# A nanobody against a thioredoxin domain-containing protein

The target is a thioredoxin domain-containing protein from Thermodesulfobacteriota.

Target sequence: MFTAIQDMDFRSTVQSLETGVIIFVKKLCPHCKNMLKVLEKFQAIIPGVPVFTVDSEECPNSMDLAGVERVPTVCVVKKGEISAQKNGLMNPREMAAFYEAA

Starting nanobody, numbered sequentially along the chain: EVQLVESGGGLVQPGGSLRLSCAASGSISGFLISAWYRQAPGKGRELVAGITSTDFTRYADSVKGRFTISRDNAKNTLYLQMNSLRPEDTAVYYCAFNPRLVMRPEYFDYWGQGTLVTVSS

Predicted starting complex, target first:
């Protein structure tokens, strides 16, 4: 559904983005699955924002570069840098507000 | 290990200009984010401007159109050109460098000691 970023591509992907959302996830993670569904609804609220996934278990360098320690964590990218991040769950309206305030 | 030396602060009249410099003791090309922060008396430290290693720039709303951030990797120097200065720009200005992709002050590992800018008649 969403594009998965490999560990070796994380830095260049973030730095190339004018805007975007990146979610850190892992396998067998019910909260991650719930937040992914929230991001699908978020895209309907704010169309044109690309959403990416990072597997935290396969991408330790991505975790370090983003300062992420727990999943799910949503990062908002604006102008090639992570401007906001939040661990845990949000509903779609909270996610849209989080994105706009970033 | 990397040491940062800010310069260019001082007293200036409203409407004036200053150019701040932040010279690094080592290469700054490995830092993914570089920024200027400022702290006015009695207030918290706030982002003024940031620049990524790929030349994306970000500015606080209060300085857009008046301030320009730039860097020169060959000289290991970060700059802040401040034009049309206002009394509310009075603050201690700090340069900061970050090896991560996060533009938040708690993730910056390297900070200068600050240079005072005073804008007053």

All structures and binding effects here are computed, and none is measured.

## CDR3 and its neighbouring loops

Round 1. If the binder takes S to D at position 53 and Y to D at position 107, the predicted verdict for binding is impairment. In the incumbent, the best design so far, S53 hydrogen-bonds to target Q15 and Y107 rests against target G67. The variant cannot be placed reliably, so its contacts offer no explanation.

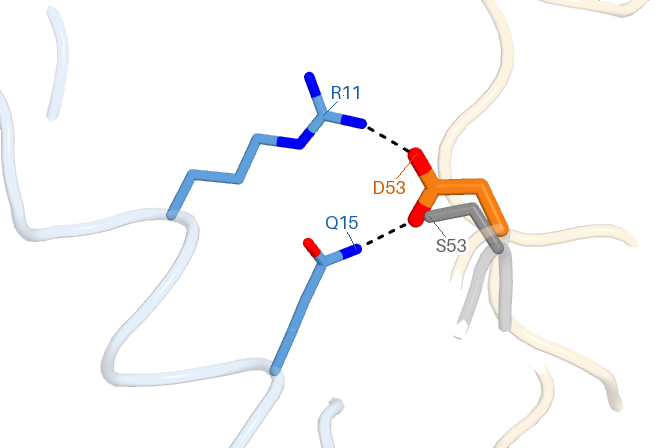
S to D at binder position 53 with target R11 and Q15; in close-ups, old side chains are gray, new ones orange and target residues blue. In every panel, a dashed line is a polar contact in that particular model; only those that persist from model to model count as bonds in the text.

Round 2. Assessed with R to L at position 100 and R to Y at position 104, the binder is predicted to underperform the incumbent by far. R100 forms a salt bridge with target D64, hydrogen-bonds to its backbone and leans on L65, while binder R104 only grazes target Q85. Leucine cannot supply those polar bonds, a plausible cost, though the variant's position is too uncertain to tell.

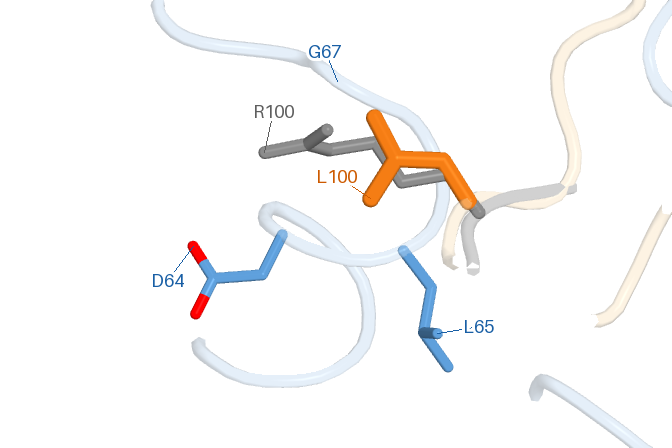
R to L at binder position 100, with target D64, L65 and G67.

Round 3. Given S to T at position 34 and Y to F at position 107, the variant is expected to surpass the incumbent in binding. Position 34 has no persistent target contact either way, and F107 still covers target G67, whose missing side chain lets a flat ring approach the backbone. Binder L101 also gains contact with target L65, and binder R104 a hydrogen bond to target Q85. Neither replacement can be credited alone, and both are carried forward.

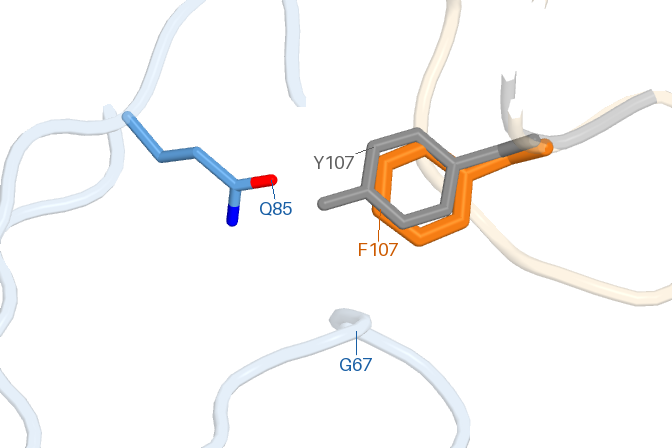
Y to F at binder position 107, with target G67 and Q85.

Round 4. The change is P to R at position 99 with M to R at position 103, and the predicted hold on the target is tighter. Position 99 merely brushes target L65 before and after. R103 keeps methionine's contact with target E81 and its backbone hydrogen bond to I82, and adds a salt bridge with E81. That charge pairing may help, though it is not tested alone. Binder I33 now meets target E81, while binder R104 loses its bond to target Q85. Both replacements join the incumbent.

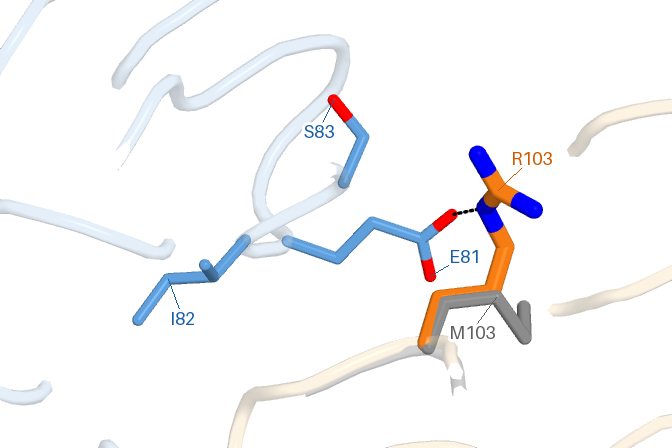
M to R at binder position 103, with target E81, I82 and S83.

Round 5. If R to S at position 100 and R to L at position 103 are introduced, the computed verdict is impaired binding. S100 gives up the bonds to target D64 and scarcely reaches L65. L103 still lies against target E81 and bonds to the I82 backbone, which needs no particular side chain. The lost salt bridges to the target's D64 and E81 are the likely cost.

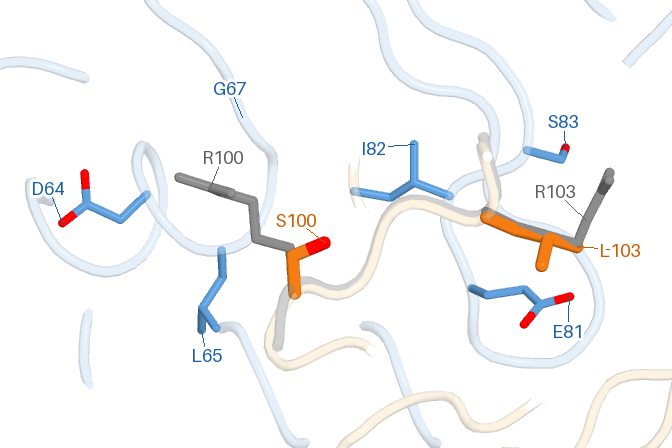
R to S at binder position 100 and R to L at 103, with target D64, L65, E81 and I82.

## CDR2 and the region around target E81

Round 6. With S to D at position 53 and F to I at position 107, the binder is predicted to underperform the incumbent. D53 keeps the hydrogen bond to target Q15 and adds a salt bridge with R11, but I107 has no lasting contact where the ring covered target G67. Losing the ring may outweigh the new charge pair, or aspartate may carry its own cost, since both variants containing it fall behind.

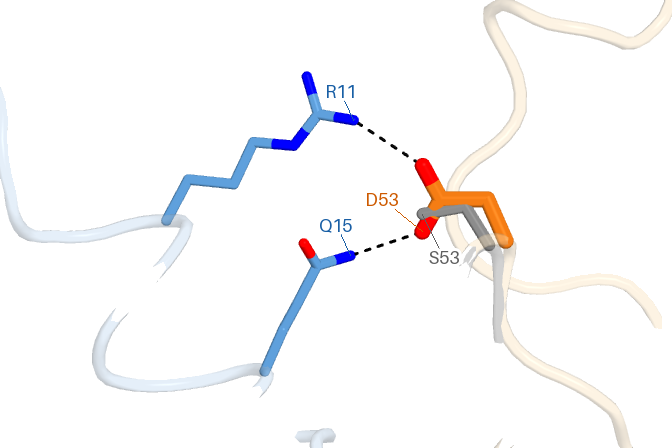
S to D at binder position 53, with target R11 and Q15.

Round 7. Given F to S at position 56 and F to Y at position 107, the variant is expected to roughly equal the incumbent in binding. S56 trades a ring lying over target K79 and G80 for a hydrogen bond to the K79 backbone. Y107 stays against target G67 and adds a hydrogen bond to its backbone. The replacements may each be neutral or may cancel, and the incumbent stands.

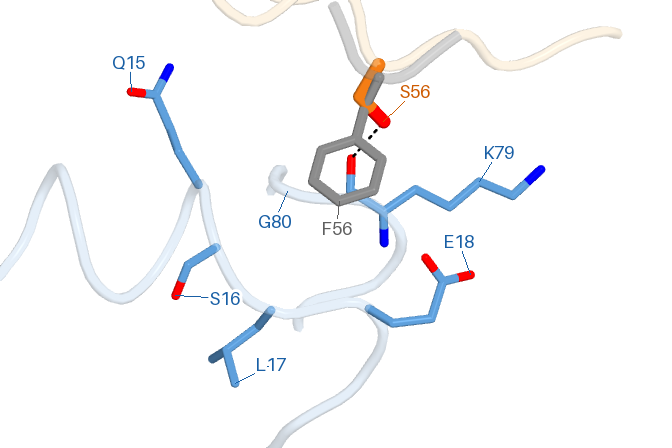
F to S at binder position 56, with target K79, G80 and the stretch from Q15 to E18.

Round 8. Changing T to P at position 52 and F to W at position 56 gives a looser predicted hold. Position 52 only skims target K79, G80 and E81 in either form. The larger W56 leaves target G80 and spreads over S16, L17, E18 and K79, while binder K64 comes close to the likewise positive target K79. That repulsion, or a loop strained by proline, could offset the broader contact.

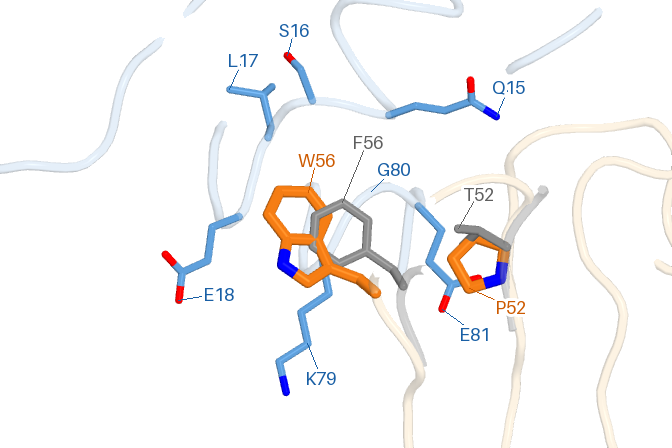
T to P at binder position 52 and F to W at 56, with target S16 to E18 and K79 to E81.

Round 9. If I to A at position 33 and R to K at position 58 are introduced, the predicted verdict is severe impairment. Both original residues engage target E81, I33 by close contact and R58 by a salt bridge. Alanine is much smaller, and lysine keeps the charge without arginine's broad hydrogen-bonding group. Either could matter, but the variant yields no trustworthy complex to inspect.

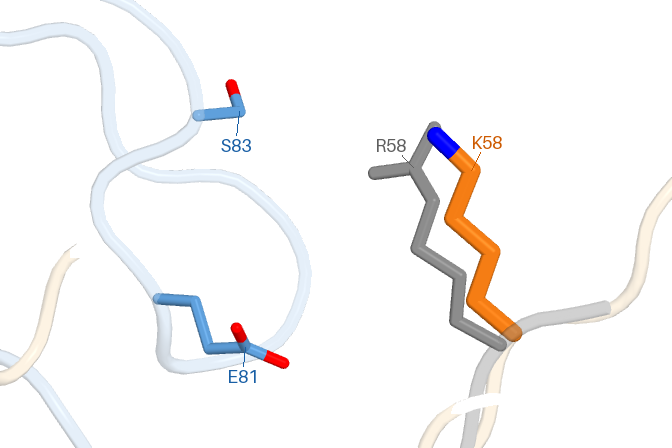
R to K at binder position 58, with target E81 and S83.

Round 10. Assessed with R to T at position 100 and R to V at position 103, the binder is expected to trail the incumbent. T100 retains contact with target L65 but not D64. V103 touches target E81 and S83 and keeps the backbone bond to I82, without the salt bridge. As in round 5, contacts gained elsewhere do not seem to compensate for leaving the target's acids without these arginines.

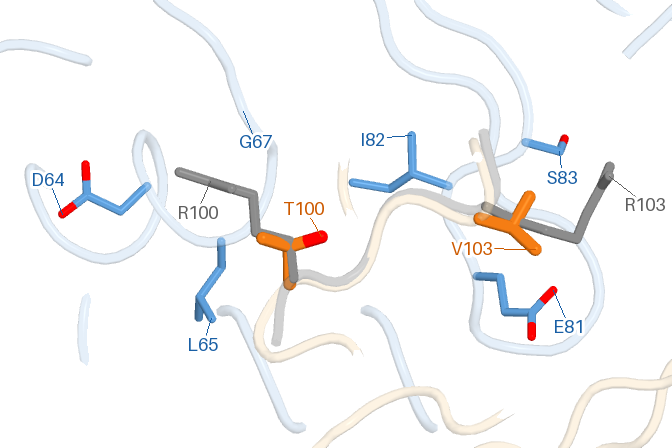
R to T at binder position 100 and R to V at 103, with target D64, L65 and E81 to S83.

Round 11. Given I to L at position 33 and F to Y at position 56, the variant is expected to bind about as well as the incumbent. L33, the same size as isoleucine, still meets target E81. Y56 keeps the ring over target K79 and G80 and adds a hydrogen bond to E18. Such a bond may yield little because water can satisfy the same groups. Neither replacement is kept.

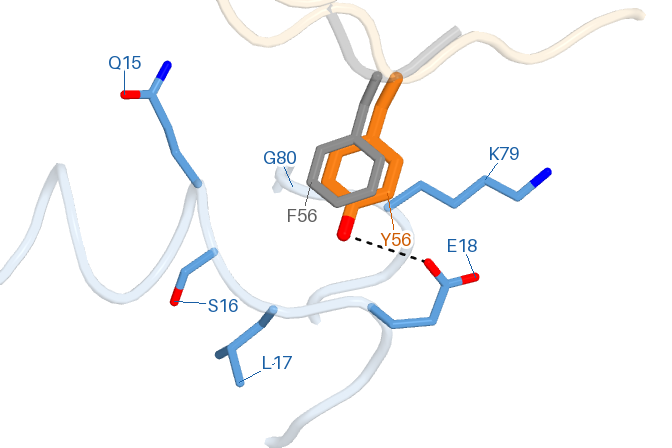
F to Y at binder position 56, with target E18, K79 and G80.

## The target helix from F10 to Q15 and its surroundings

Round 12. The change is T to I at position 54 with L to M at position 101, and the modelled hold is looser. Position 54 lies against target Q15 either way. L101 nestles among target F10, V14, Q15 and L65, with backbone hydrogen bonds to L65 and I82. M101 preserves all this and also reaches target R11, so the contacts do not explain the decline. Compact leucine may suit this largely hydrophobic pocket better than flexible methionine.

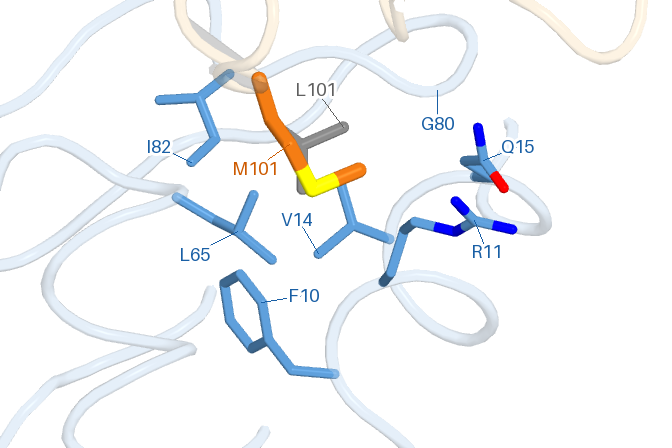
L to M at binder position 101, with target F10, R11, V14, Q15, L65 and I82.

Round 13. If I to M at position 33 and R to W at position 103 are introduced, the computed verdict is greatly impaired binding. Both new residues still touch target E81, and the backbone bond to I82 survives. However, W103 cannot form the salt bridge, and binder L101 loses its side-chain contact with target L65. The bulky ring may unsettle CDR3, although M33 could share the responsibility.

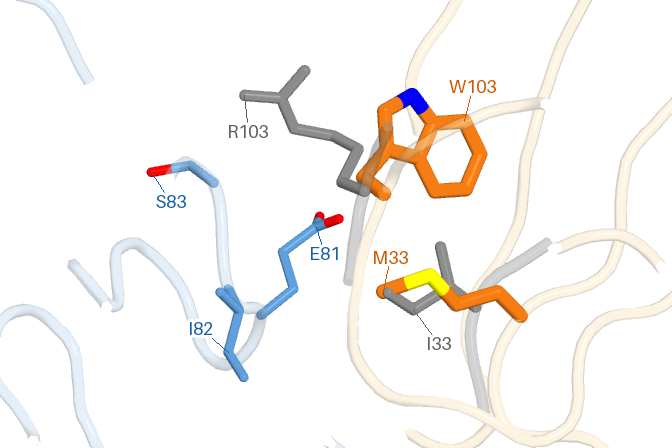
I to M at binder position 33 and R to W at 103, with target E81, I82 and S83.

Round 14. With L to I at position 32 and R to F at position 99, the binder is predicted to underperform the incumbent. I32 rests on target R11 as leucine does, and F99, like arginine, hardly meets target L65. Binder L101 even gains contact with target I82. The contacts leave this result unexplained, and loop shape is one possible cause.

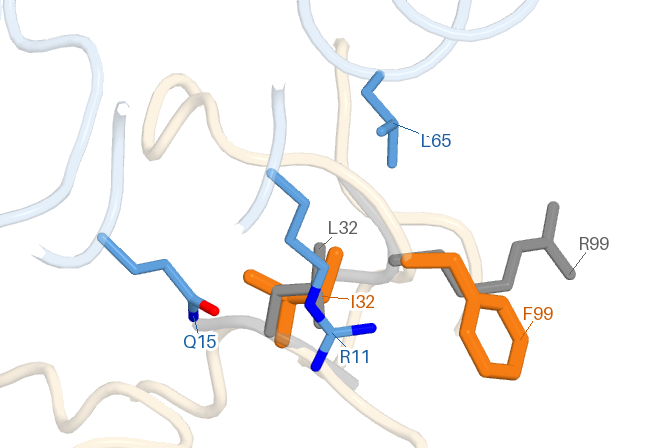
L to I at binder position 32 and R to F at 99, with target R11, Q15 and L65.

Round 15. Given T to R at position 52 and L to Y at position 101, the variant is expected to fall far short of the incumbent in binding. T52 sits at the fringe of target K79 to E81, whereas L101 occupies the pocket beside target F10 and V14. Both replacements add bulk, and tyrosine may not fit that pocket. With no dependable placement for the variant, this remains an inference.

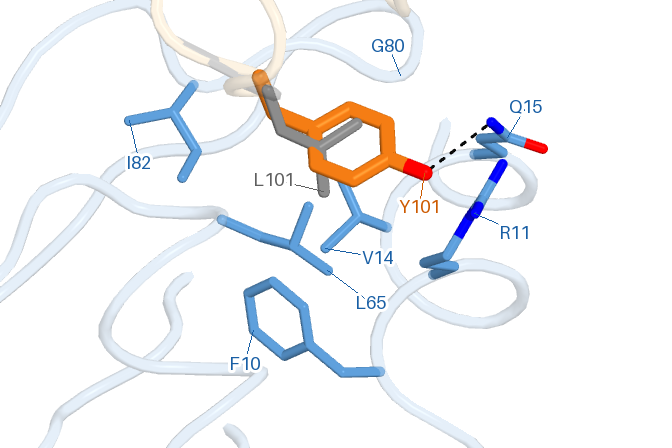
L to Y at binder position 101, with target F10, V14, Q15, L65 and I82.

## The target strand and its flanks

Round 16. Changing R to M at position 103 and F to Y at position 107 gives a looser predicted hold. M103 keeps its contact with target E81 and its backbone bond to I82 but loses the salt bridge, and binder I33 slips away from target E81. Y107 stays on target G67 and adds hydrogen bonds to its backbone and to Q85. The result again suggests that charge at position 103 matters, though tyrosine may also contribute.

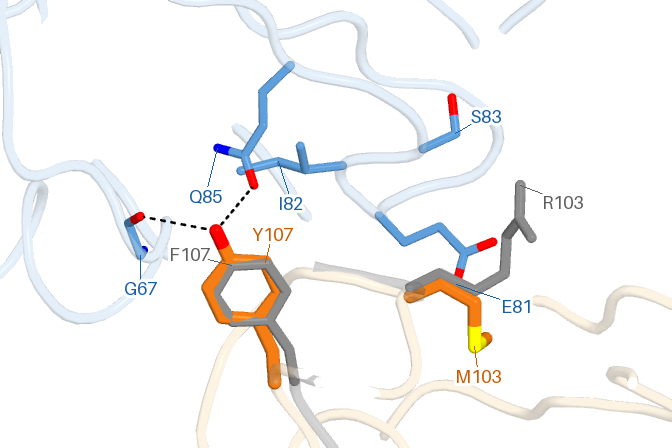
R to M at binder position 103 and F to Y at 107, with target G67, E81, I82 and Q85.

Round 17. If L to M at position 32 and I to V at position 33 are introduced, the predicted verdict is severe impairment. M32 still meets target R11, V33 still meets target E81, and binder R104 regains its bond to target Q85. Nothing in these contacts accounts for so large a drop. Perhaps CDR1 depends on the exact size and shape of these side chains.

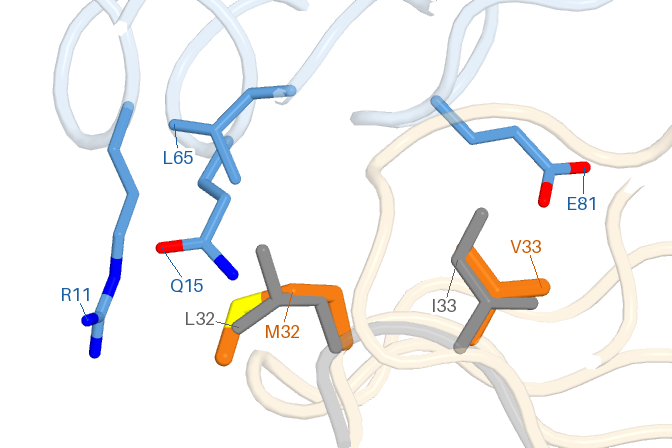
L to M at binder position 32 and I to V at 33, with target R11, Q15, L65 and E81.

Round 18. Assessed with F to S at position 56 and N to S at position 98, the binder is predicted to outperform the incumbent. S56 again swaps ring contact with target K79 and G80 for a hydrogen bond to the K79 backbone, and binder R104 bonds to target Q85. Position 98 has no stable target contact in either form. Since S56 also appears in the tie of round 7, S98 may help indirectly, or Y107 may have masked a benefit there. Both replacements are kept.

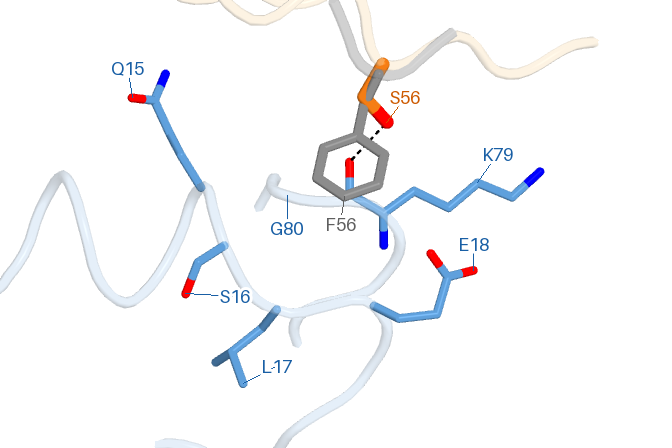
F to S at binder position 56, with target K79, G80 and the stretch from Q15 to E18.

## What the target asks of a binder

The best design overall comes from round 18 and carries T34, S56, S98, R99, R103 and F107. It is predicted to bind far better than the starting nanobody, with a confidently modelled interface.

Final sequence: EVQLVESGGGLVQPGGSLRLSCAASGSISGFLITAWYRQAPGKGRELVAGITSTDSTRYADSVKGRFTISRDNAKNTLYLQMNSLRPEDTAVYYCAFSRRLVRRPEFFDYWGQGTLVTVSS

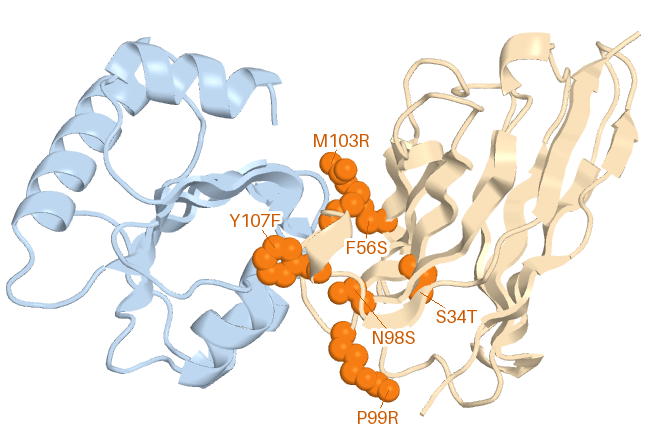
The whole final complex, with the target pale blue, the binder pale orange and side chains that differ from the start as orange spheres.

The predictions favor an interface centred on CDR3, although replacements always come in pairs, so preferences at single positions are inferred. Binder position 101 suits leucine, which sits among target F10, R11, V14, Q15 and L65 and makes backbone bonds to L65 and I82. Beside it, binder V102 rests against target A66 and I82. Arginines answer the target's acids, with binder R100 facing D64 and binder R58 and R103 facing E81.

Around this core, the predictions favor an aromatic ring at binder position 107 over target G67, leucine at binder position 32 against target R11, and isoleucine or leucine at binder position 33 against target E81. Binder S53 and T54 meet target Q15. Binder position 56 is more tolerant, accepting serine, phenylalanine or tyrosine beside target K79.

The predictions argue against removing the acid-facing arginines, enlarging binder position 101, shrinking position 33 or dropping the ring at 107. They also caution against choosing a replacement merely because it adds a contact, since several variants gain one and are still expected to bind less well.